Q: What surface does this antibody Fv cover on its target, the dinitrogenase iron-molybdenum cofactor biosynthesis domain-containing protein of Candidatus Methanomassiliicoccus intestinalis?

Target sequence: MKLCVSAEDPELESLVAEEFGHADYFIIYDSETREWNAYPNEATISAEGSGIMAAEQVVKLGPEVVLTGFVGPHGKKILEDAGIKLVFDEDGTVRSSIDRWLKKQ

Starting Fv: VH: EVQLVESGGGVVQPGRSLRLSCAASGFTNSDGNMHWVRQAPGKGPEWVAVIFRITNLTHSADSVKGRFTISRDNSFNTLYLQMNSLGPEDTAVYYCARQGVIRSGRETSIVLEFWGQGTLVTVSS VL: QSVLTQPPSVSGAPGQRVTISCTGSSSNKRLINGLHWYQQLPGRAPKLLIFDRNKRLSGVPDRFSGSKSGTSASLAITGLQTEDEAYYYCQSTGANGLIMVFGGGTKVTVL

The predicted pose of the binder on its target:
């Protein structure tokens, strides 16, 4: 399973970013291989960060699930239209958020 | 009160083409991706294609790729399925369906929320 | 071909419990994520009953319940009633997250 976590920094010990569209990084984690990569959020690199740009980037990365604090309405629509499950109100480290959610599956 | 009504089904010979329509009415704010799903006699449903509400990007099943094209006319709230090079294996009831989202607790789920009643396509000599 | 395997039929007398299984052909837990159950009455389109393995859609009777066991999911119908006679399908999302994958269906017969 490929998961995406909004993150403040590019490591599994980084904190989950509360607001999806304003996260500095997206961490893509494969639960079968335990491999992962961090991707800078292209929306925050531009002068006008947007939930739309962030969501479009994440759709291209191909996760099945997004773990985050919250998502703005436009980004939410894009992610949902791509068939991506959204998990809200996640906090702590990226690793702890992933472990907590996977344990419930 | 979303209603989806398929039309354009019928009996056609192998190798021929057919175009299905799906008229949607009663829309409010629940615009979603649109799907075609087919069900051969005595079998479970088989997903055929999706068109995205906003981008109009499309994806289709490998079994119909290159032969079937999903499209939409937003001015008339109508979904289409162009079916070319039909064979007996394409015999089925064809449904249009609208993708919906259900929130439960802290998670969302993607479902096929509304379905039409279907239109029968029979490919026969 | 369906990648979700269901028994072709199950039967029970009124008031009994029946269980319908759904197993991924690859036998991994990913096929259970986002698993949904539909009821299809004769001559009708499928109707959603259960989403995400065990969550009932509003208005669905308590006698319908979903569960997971290892690499299989199950729909249980307790207190079986004559109106429950129908086909039941599981549905999951394929590996790319965009493809809807359905089981072959199970006919529930009320004796």
């Amino acid at each position: 399973m490929k998961l995406c976590v909004s993150a403040e920094d590019p490591e599994l010990e980084s904190l989950v970013a509360e607001e999806f569209g304003h996260a500095d990084y997206f961490i893509i984690y494969d639960s079968e291989t335990r491999e992962w990569n961090a991707y800078p959020n292209e929306a925050t690199i531009s002068a006008e960060g947007s939930g739309i740009m962030a969501a479009e980037q994440v759709v291209k990365l191909g996760p099945e699930v997004v773990l985050t604090g919250f998502v703005g309405p436009h980004g939410k629509k894009i992610l949902e239209d791509a068939g991506i499950k959204l998990v809200f109100d996640e906090d702590g480290t990226v690793r702890s958020s992933i472990d907590r959610w996977l344990k419930k599956q | 009160e979303v209603q989806l009504v398929e039309s354009g089904g019928g009996v056609v010979q192998p190798g021929r083409s057919l175009r299905l329509s799906c008229a949607a009415s009663g829309f409010t704010n629940s615009d979603g991706n649109m799907h075609w799903v087919r069900q051969a006699p005595g079998k479970g449903p088989e997903w055929v294609a999706v068109i995205f509400r906003i981008t109009n990007l499309t994806h289709s099943a490998d079994s119909v790729k290159g032969r079937f094209t999903i499209s939409r006319d937003n001015s008339f709230n109508t979904l289409y399925l162009q079916m070319n090079s039909l064979g007996p294996e394409d015999t089925a009831v064809y449904y249009c369906a609208r993708q919906g989202v259900i929130r439960s607790g802290r998670e969302t789920s993607i479902v096929l929320e509304f379905w039409g009643q279907g239109t029968l396509v029979t490919v026969s000599s | 071909q369906s990648v979700l395997t269901q028994p072709p039929s199950v039967s029970g007398a009124p008031g009994q419990r029946v269980t319908i299984s759904c197993t991924g052909s690859s036998s991994n837990k990913r096929l259970i994520n986002g698993l949904h159950w539909y009821q299809q009455l004769p001559g009708r389109a499928p109707k959603l009953l259960i989403f995400d393995r065990n969550k009932r859609l509003s208005g669905v009777p308590d006698r319908f319940s979903g569960s997971k066991s290892g690499t299989s999911a199950s729909l249980a119908i307790t207190g079986l009633q004559t109106e429950d006679e129908a086909y039941y399908y599981c549905q999951s999302t394929g590996a790319n997250g965009l493809i809807m994958v359905f089981g072959g269906g199970t006919k529930v017969t009320v004796l």

A: It covers a helix end at Glu80 to Ala82, the strand from Lys85 to Val87, and the loop out to Glu90. CDR-H3 runs along the strand, while the light chain also reaches Met1 and Glu64. All structures and binding effects here are computed predictions, with no experimental measurement behind them. H: and L: mark the binder's heavy and light chains, unprefixed residues are the target's, and numbering is sequential along each chain.

Q: If we swap in H:T108S, is the binder predicted to hold on any differently?

A: Yes, it loses hold. H:Thr108 pairs its backbone with Leu86, hydrogen-bonds to Lys85 and rests against Phe88. Serine keeps the pairing and bonds to Glu80, but gives up Lys85 and Phe88. Threonine's methyl group probably suits that aromatic neighbour. The starting Fv remains the working design.

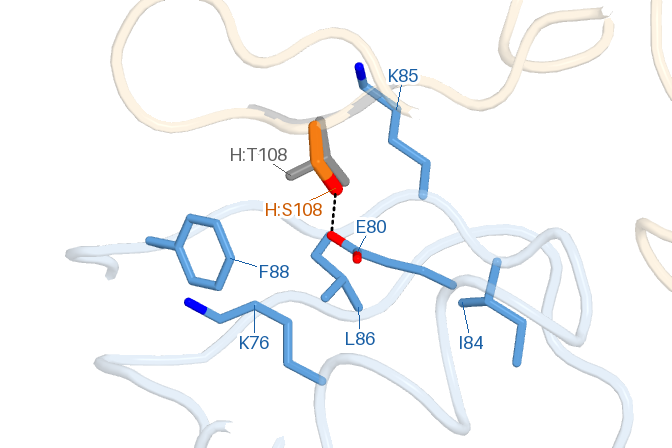
H:T108S near Glu80, Leu86 and Phe88, with the old side chain gray, the new one orange and target residues blue. Dashes in these pictures mark polar contacts in a single prediction; the text goes by what most predictions agree on, which may be fewer bonds.

Q: Tag the prediction for H:R106I: better, worse or tie.

A: Worse. Isoleucine preserves the backbone pairing with Phe88 and lies against Phe88 and Asp89. It cannot reproduce arginine's salt bridge to Glu90 or its side-chain hydrogen bonds to the loop backbone, so this acidic loop seems to prefer a positive donor. H:Arg106 stays.

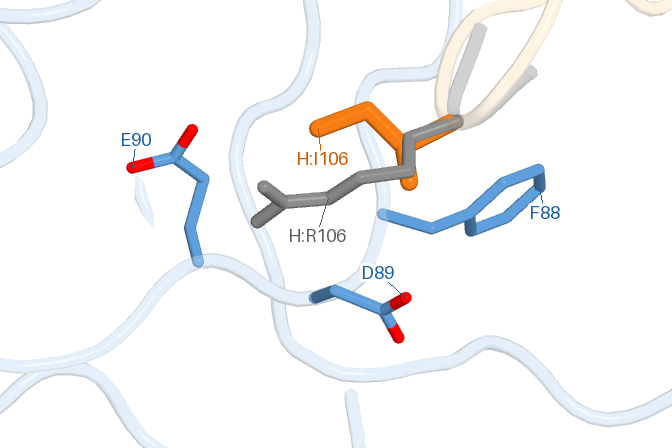
H:R106I beside Phe88, Asp89 and Glu90.

Q: Describe the predicted binding consequence of H:N33S.

A: Improvement, and a large one. Serine retains asparagine's hydrogen bond to the Asp81 backbone without pressing against that residue. H:Phe52 now touches Asp81, and the backbones of H:Arg53 and H:Ile54 bond to it. The smaller side chain plausibly lets CDR-H2 close in. This candidate becomes the working design.

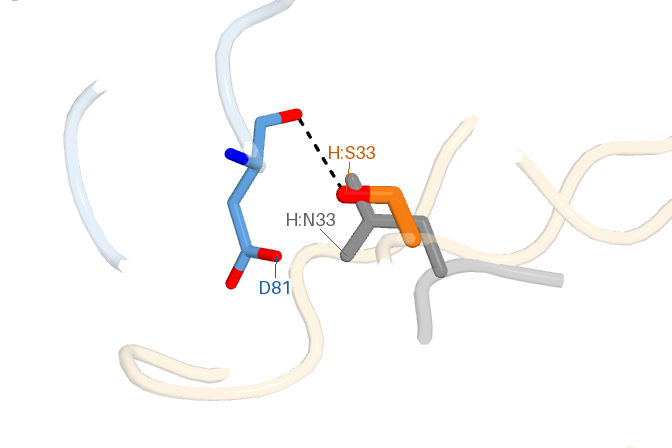
H:N33S next to Asp81.

Q: Rate H:F52S with H:I110P: predicted to help, hurt or be neutral?

A: It helps. H:Ser52 keeps the ring's contact with Asp81 but not Ala82. H:Pro110 sits against Gly83 and Ile84, where isoleucine touches Glu80 and Gly83. H:Thr108 gains a bond to Glu80 and loses one to Lys85, while H:Ser33 and H:Gln99 release the Asp81 backbone. Compact residues may fit the helix end better, though neither replacement can be credited separately. Both enter the working design.

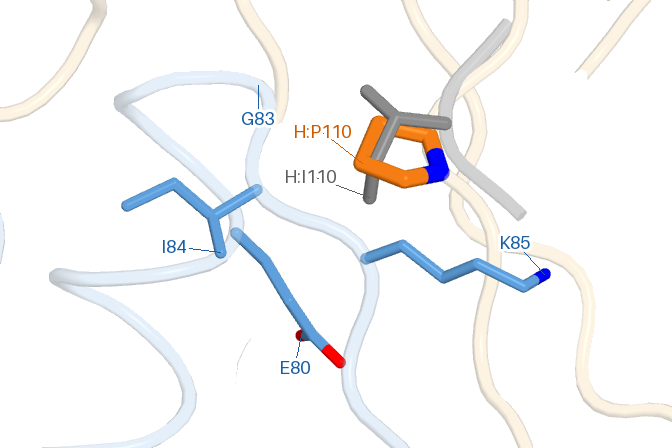
H:I110P among Glu80, Gly83, Ile84 and Lys85.

Q: Does L:N33K change the predicted hold?

A: Yes, it weakens greatly. L:Asn33 lies against Met1, whereas lysine forms a salt bridge to Asp9 with the Fv docked differently. A long, charged side chain may not fit the original site. The working design is unchanged.

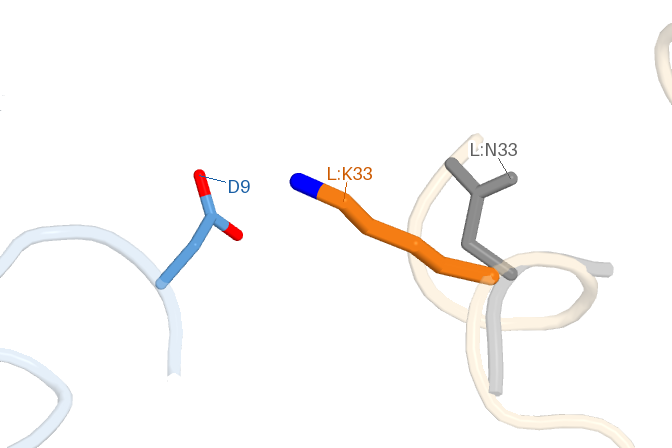
L:N33K near Asp9, with the old binder laid onto the new pose.

Q: Better, worse or tie in the prediction for H:D31S with H:R53L?

A: Worse. Position H:31 goes from grazing Lys77 to grazing Tyr39 as the Fv shifts. The backbone bond from H:Arg53 to Asp81 disappears, and leucine finds no lasting partner. This candidate cannot apportion the loss between the replacements, and neither is kept.

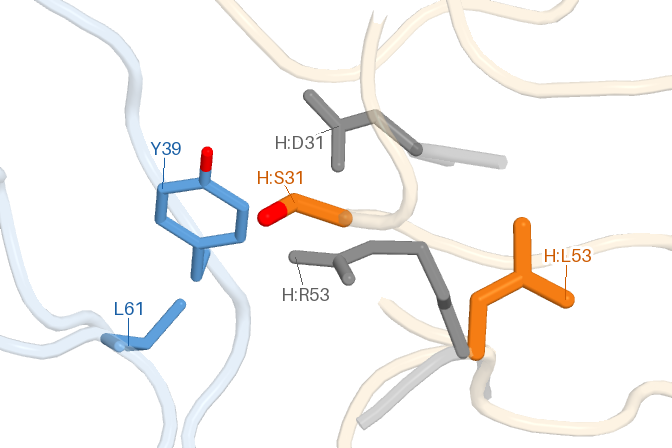
H:D31S and H:R53L with Tyr39 and Leu61, the old binder laid onto the new pose.

Q: What is the computed effect of L:I32G?

A: None. Neither isoleucine nor glycine makes lasting contact with the target. H:Arg106 moves away from the like-charged Arg100, without apparent benefit. The working design keeps L:Ile32.

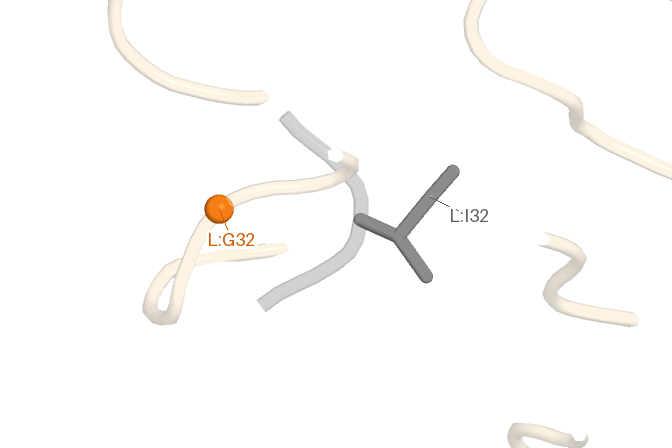
L:I32G, with the old binder laid onto the new pose and no target residue near enough to draw.

Q: Is H:V101I with L:G97P expected to help, hurt or be neutral?

A: It hurts. H:Val101 rests on Glu80, a contact isoleucine lacks. L:Gly97 only brushes Gly83, while proline meets Asp24, Tyr25 and Pro40 in another binding orientation. Extra bulk or a stiffer CDR-L3 could be responsible. Both are dropped.

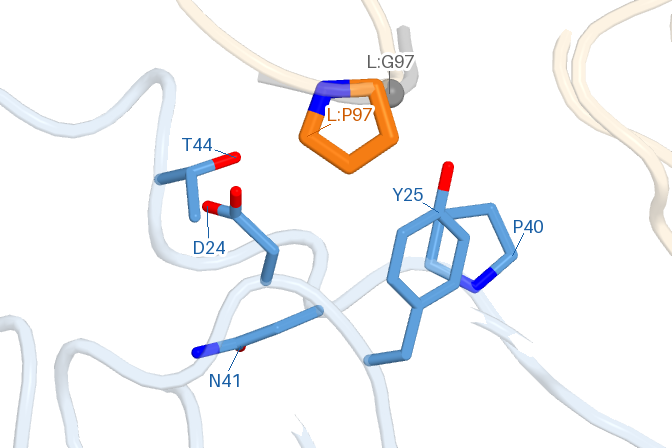
L:G97P near Asp24, Tyr25 and Pro40, with the old binder laid onto the new pose.

Q: With H:R103E and L:I32G swapped in, does the modelled grip change?

A: Not really. H:Arg103 hardly reaches Phe88, and glutamate forms a salt bridge with Lys76 instead. Position L:32 stays clear of the target. An exposed ion pair may barely repay the cost of shedding water, which would explain the tie. Neither replacement is adopted.

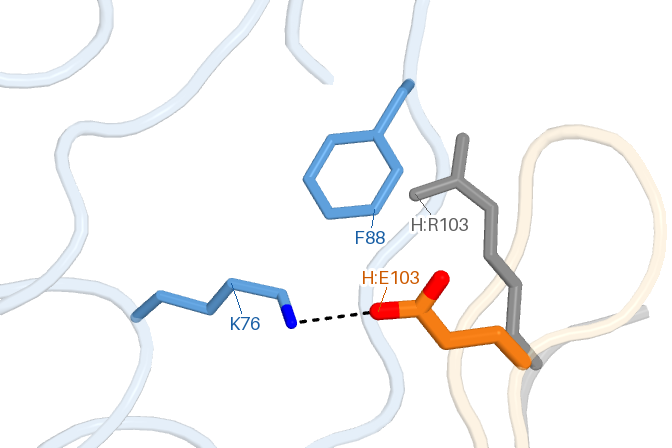
H:R103E with Lys76 and Phe88.

Q: Which predicted tag fits H:I54L with L:N96G?

A: Worse, by a wide margin. H:Ile54 lies against Lys77 and Asp81 and bonds to Asp81 through its backbone, while L:Asn96 skims Ala82. The candidate docks elsewhere, with leucine at Glu42, Lys60 and Leu61, and the glycine backbone bonding to Asp24 and Thr44. Altered branching or added flexibility might unsettle the original fit. The working design stands.

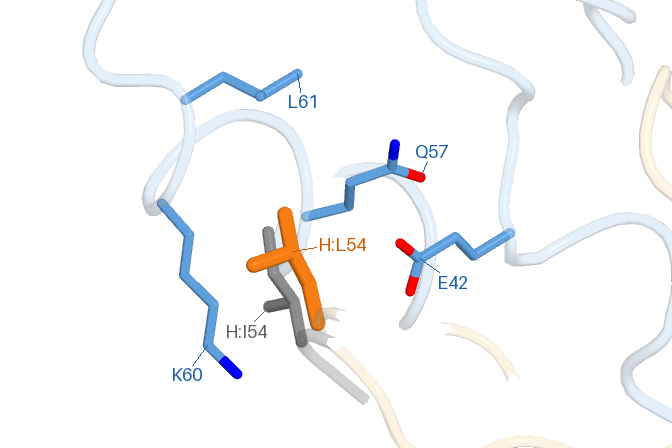
H:I54L near Glu42, Lys60 and Leu61, with the old binder laid onto the new pose.

Q: A verdict on the predicted consequence of L:I32G with L:G97P?

A: Decline, a steep one. Position L:32 remains out of contact, and L:Pro97 again abandons Gly83 for Asp24, Tyr25 and Pro40 in a new orientation. Since L:I32G alone ties, proline is the likely cause, perhaps by forbidding a loop shape that glycine allows. Neither is kept.

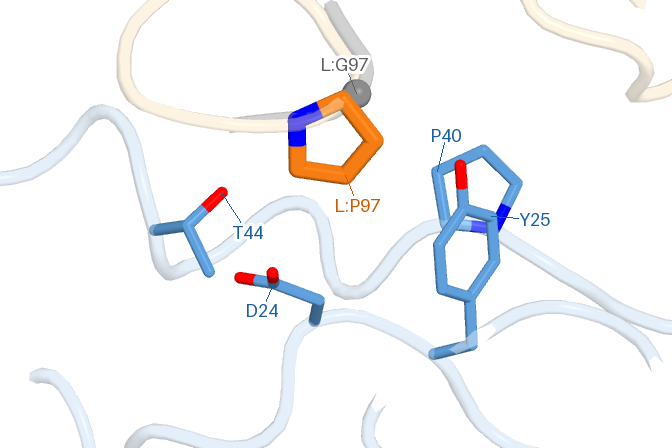
L:G97P beside Asp24, Tyr25, Pro40 and Thr44, with the old binder laid onto the new pose.

Q: How do the predictions rate L:D52N with L:L98F?

A: The pair hurts badly. Neutral asparagine loses the salt bridge from L:Asp52 to Lys85. L:Leu98 fits against Ala82 and Gly83, but phenylalanine lands by Pro40, Asn41, Glu42 and Ile45 as the Fv relocates. Lost charge, added bulk or both could explain it. The working design takes neither.

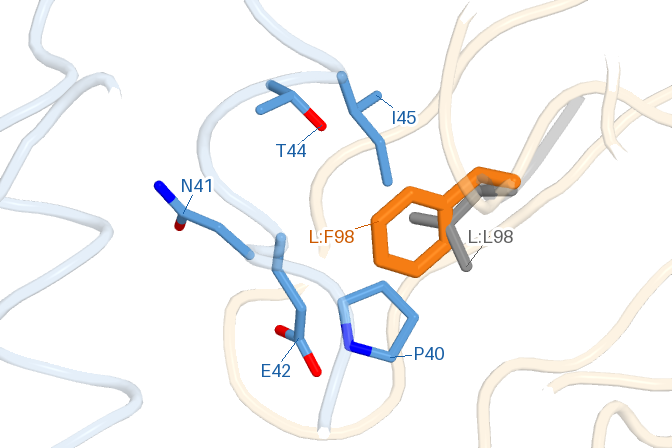
L:L98F near Pro40, Asn41, Glu42 and Ile45, with the old binder laid onto the new pose.

Q: If H:S109R and L:D52T go in, is the hold predicted to differ?

A: Yes, it is much weaker. H:Ser109 hydrogen-bonds to Lys85, and L:Asp52 pairs with its charge. In the redocked candidate, arginine touches Pro10 and threonine has no stable partner. Removing a negative charge and adding a positive one beside that lysine is plausibly unfavorable, though their shares are unknown. Both are discarded.

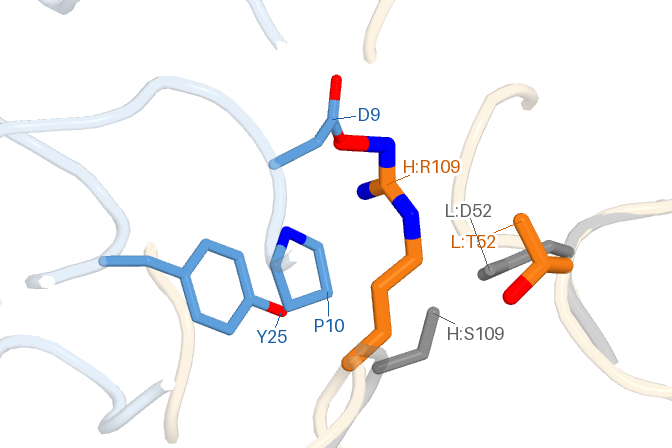
H:S109R and L:D52T with Asp9, Pro10 and Tyr25, the old binder laid onto the new pose.

Q: Tag H:R53L on its own: predicted better, worse or tie?

A: Far worse. The backbone bond to Asp81 goes, leucine has no lasting contact, and the Fv binds another way. This replacement can therefore cause a loss without H:D31S. Leucine has the same backbone donor as arginine, so the contacts do not fully explain why. H:Arg53 stays.

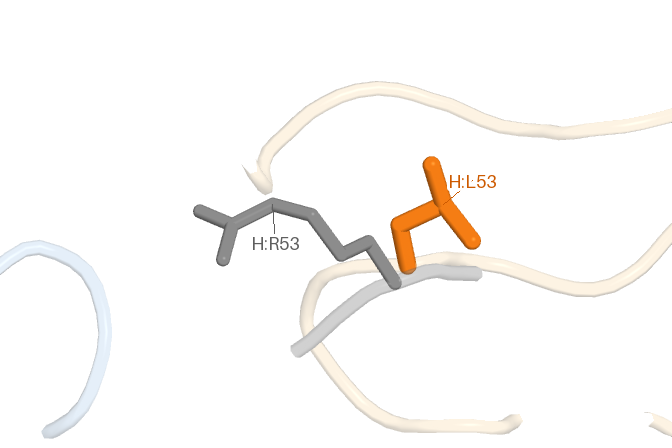
H:R53L, with the old binder laid onto the new pose and no target residue within drawing range.

Q: What word describes the expected binding effect of L:T93N?

A: None. Both threonine and asparagine stay off the target at this CDR-L3 position. H:Arg103 settles against Phe88 with no clear gain, and the working design retains threonine.

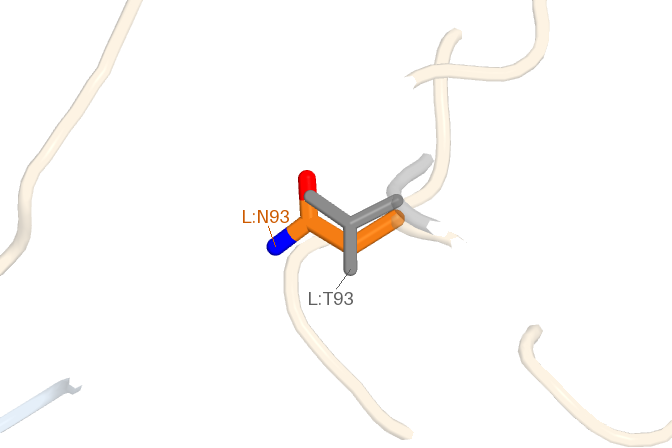
L:T93N, with no target residue close enough to show.

Q: Helps, hurts or neutral, as modelled, for H:S33V with H:P110S?

A: Hurts. Valine presses on Asp81, which H:Ser33 only brushes, and H:Ser110 gives up proline's contacts with Gly83 and Ile84. H:Arg53 and H:Ile54 lose their backbone bonds to Asp81, and H:Gln99 its bond to Glu80, although H:Ser52 and H:Thr108 gain bonds. Crowding at H:33 would agree with the asparagine result, but losing proline may matter too. Neither is carried forward.

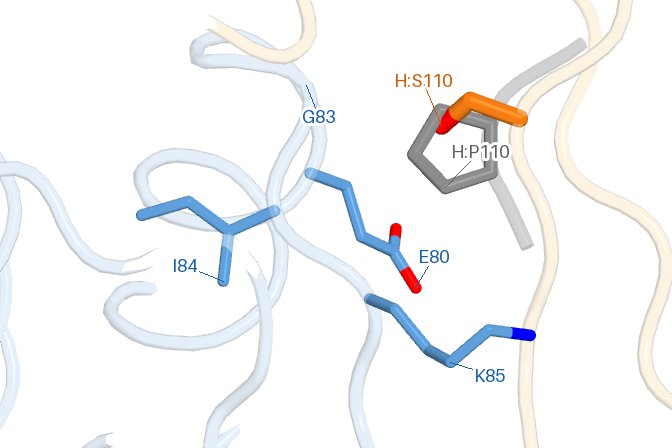
H:P110S among Glu80, Gly83, Ile84 and Lys85.

Q: Which design comes out best overall?

A: The one carrying H:N33S, H:F52S and H:I110P. It is predicted to bind far better than the starting Fv, with a confidently modelled interface.

Its sequence: VH: EVQLVESGGGVVQPGRSLRLSCAASGFTNSDGSMHWVRQAPGKGPEWVAVISRITNLTHSADSVKGRFTISRDNSFNTLYLQMNSLGPEDTAVYYCARQGVIRSGRETSPVLEFWGQGTLVTVSS VL: QSVLTQPPSVSGAPGQRVTISCTGSSSNKRLINGLHWYQQLPGRAPKLLIFDRNKRLSGVPDRFSGSKSGTSASLAITGLQTEDEAYYYCQSTGANGLIMVFGGGTKVTVL

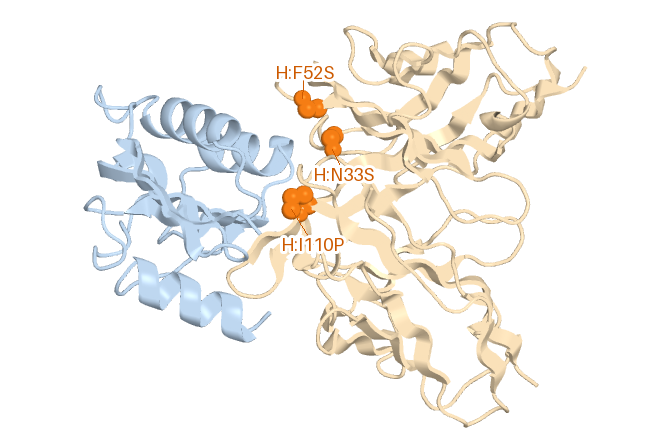
The final complex, with the target pale blue, the binder pale orange and the side chains that differ from the start as orange spheres.

Q: What does this target want from a binder?

A: At the helix end, the predictions favor a small residue at H:33, apparently leaving room for the backbones of H:Arg53 and H:Ile54 to bond to Asp81. They favor H:Ser52 and H:Pro110 as a pair, with H:Gln99 and H:Val101 meeting Glu80 and L:Leu98 covering Ala82 and Gly83.

Along the strand, they favor CDR-H3 backbone pairing with Leu86 and Phe88, threonine at H:108 against Phe88, and a positive H:Arg106 facing Glu90. Lys85 is met by acidic H:Glu107 and L:Asp52 and the hydroxyl of H:Ser109, though none of these is tested alone.

They disfavor leucine at H:53, lysine at L:33, and the combinations that put proline at L:97 or remove the charge at L:52. The replacements tried at L:32, L:93 and H:103 bring no predicted gain, and new contacts elsewhere on the target do not make up for losing the fit to this helix end and strand.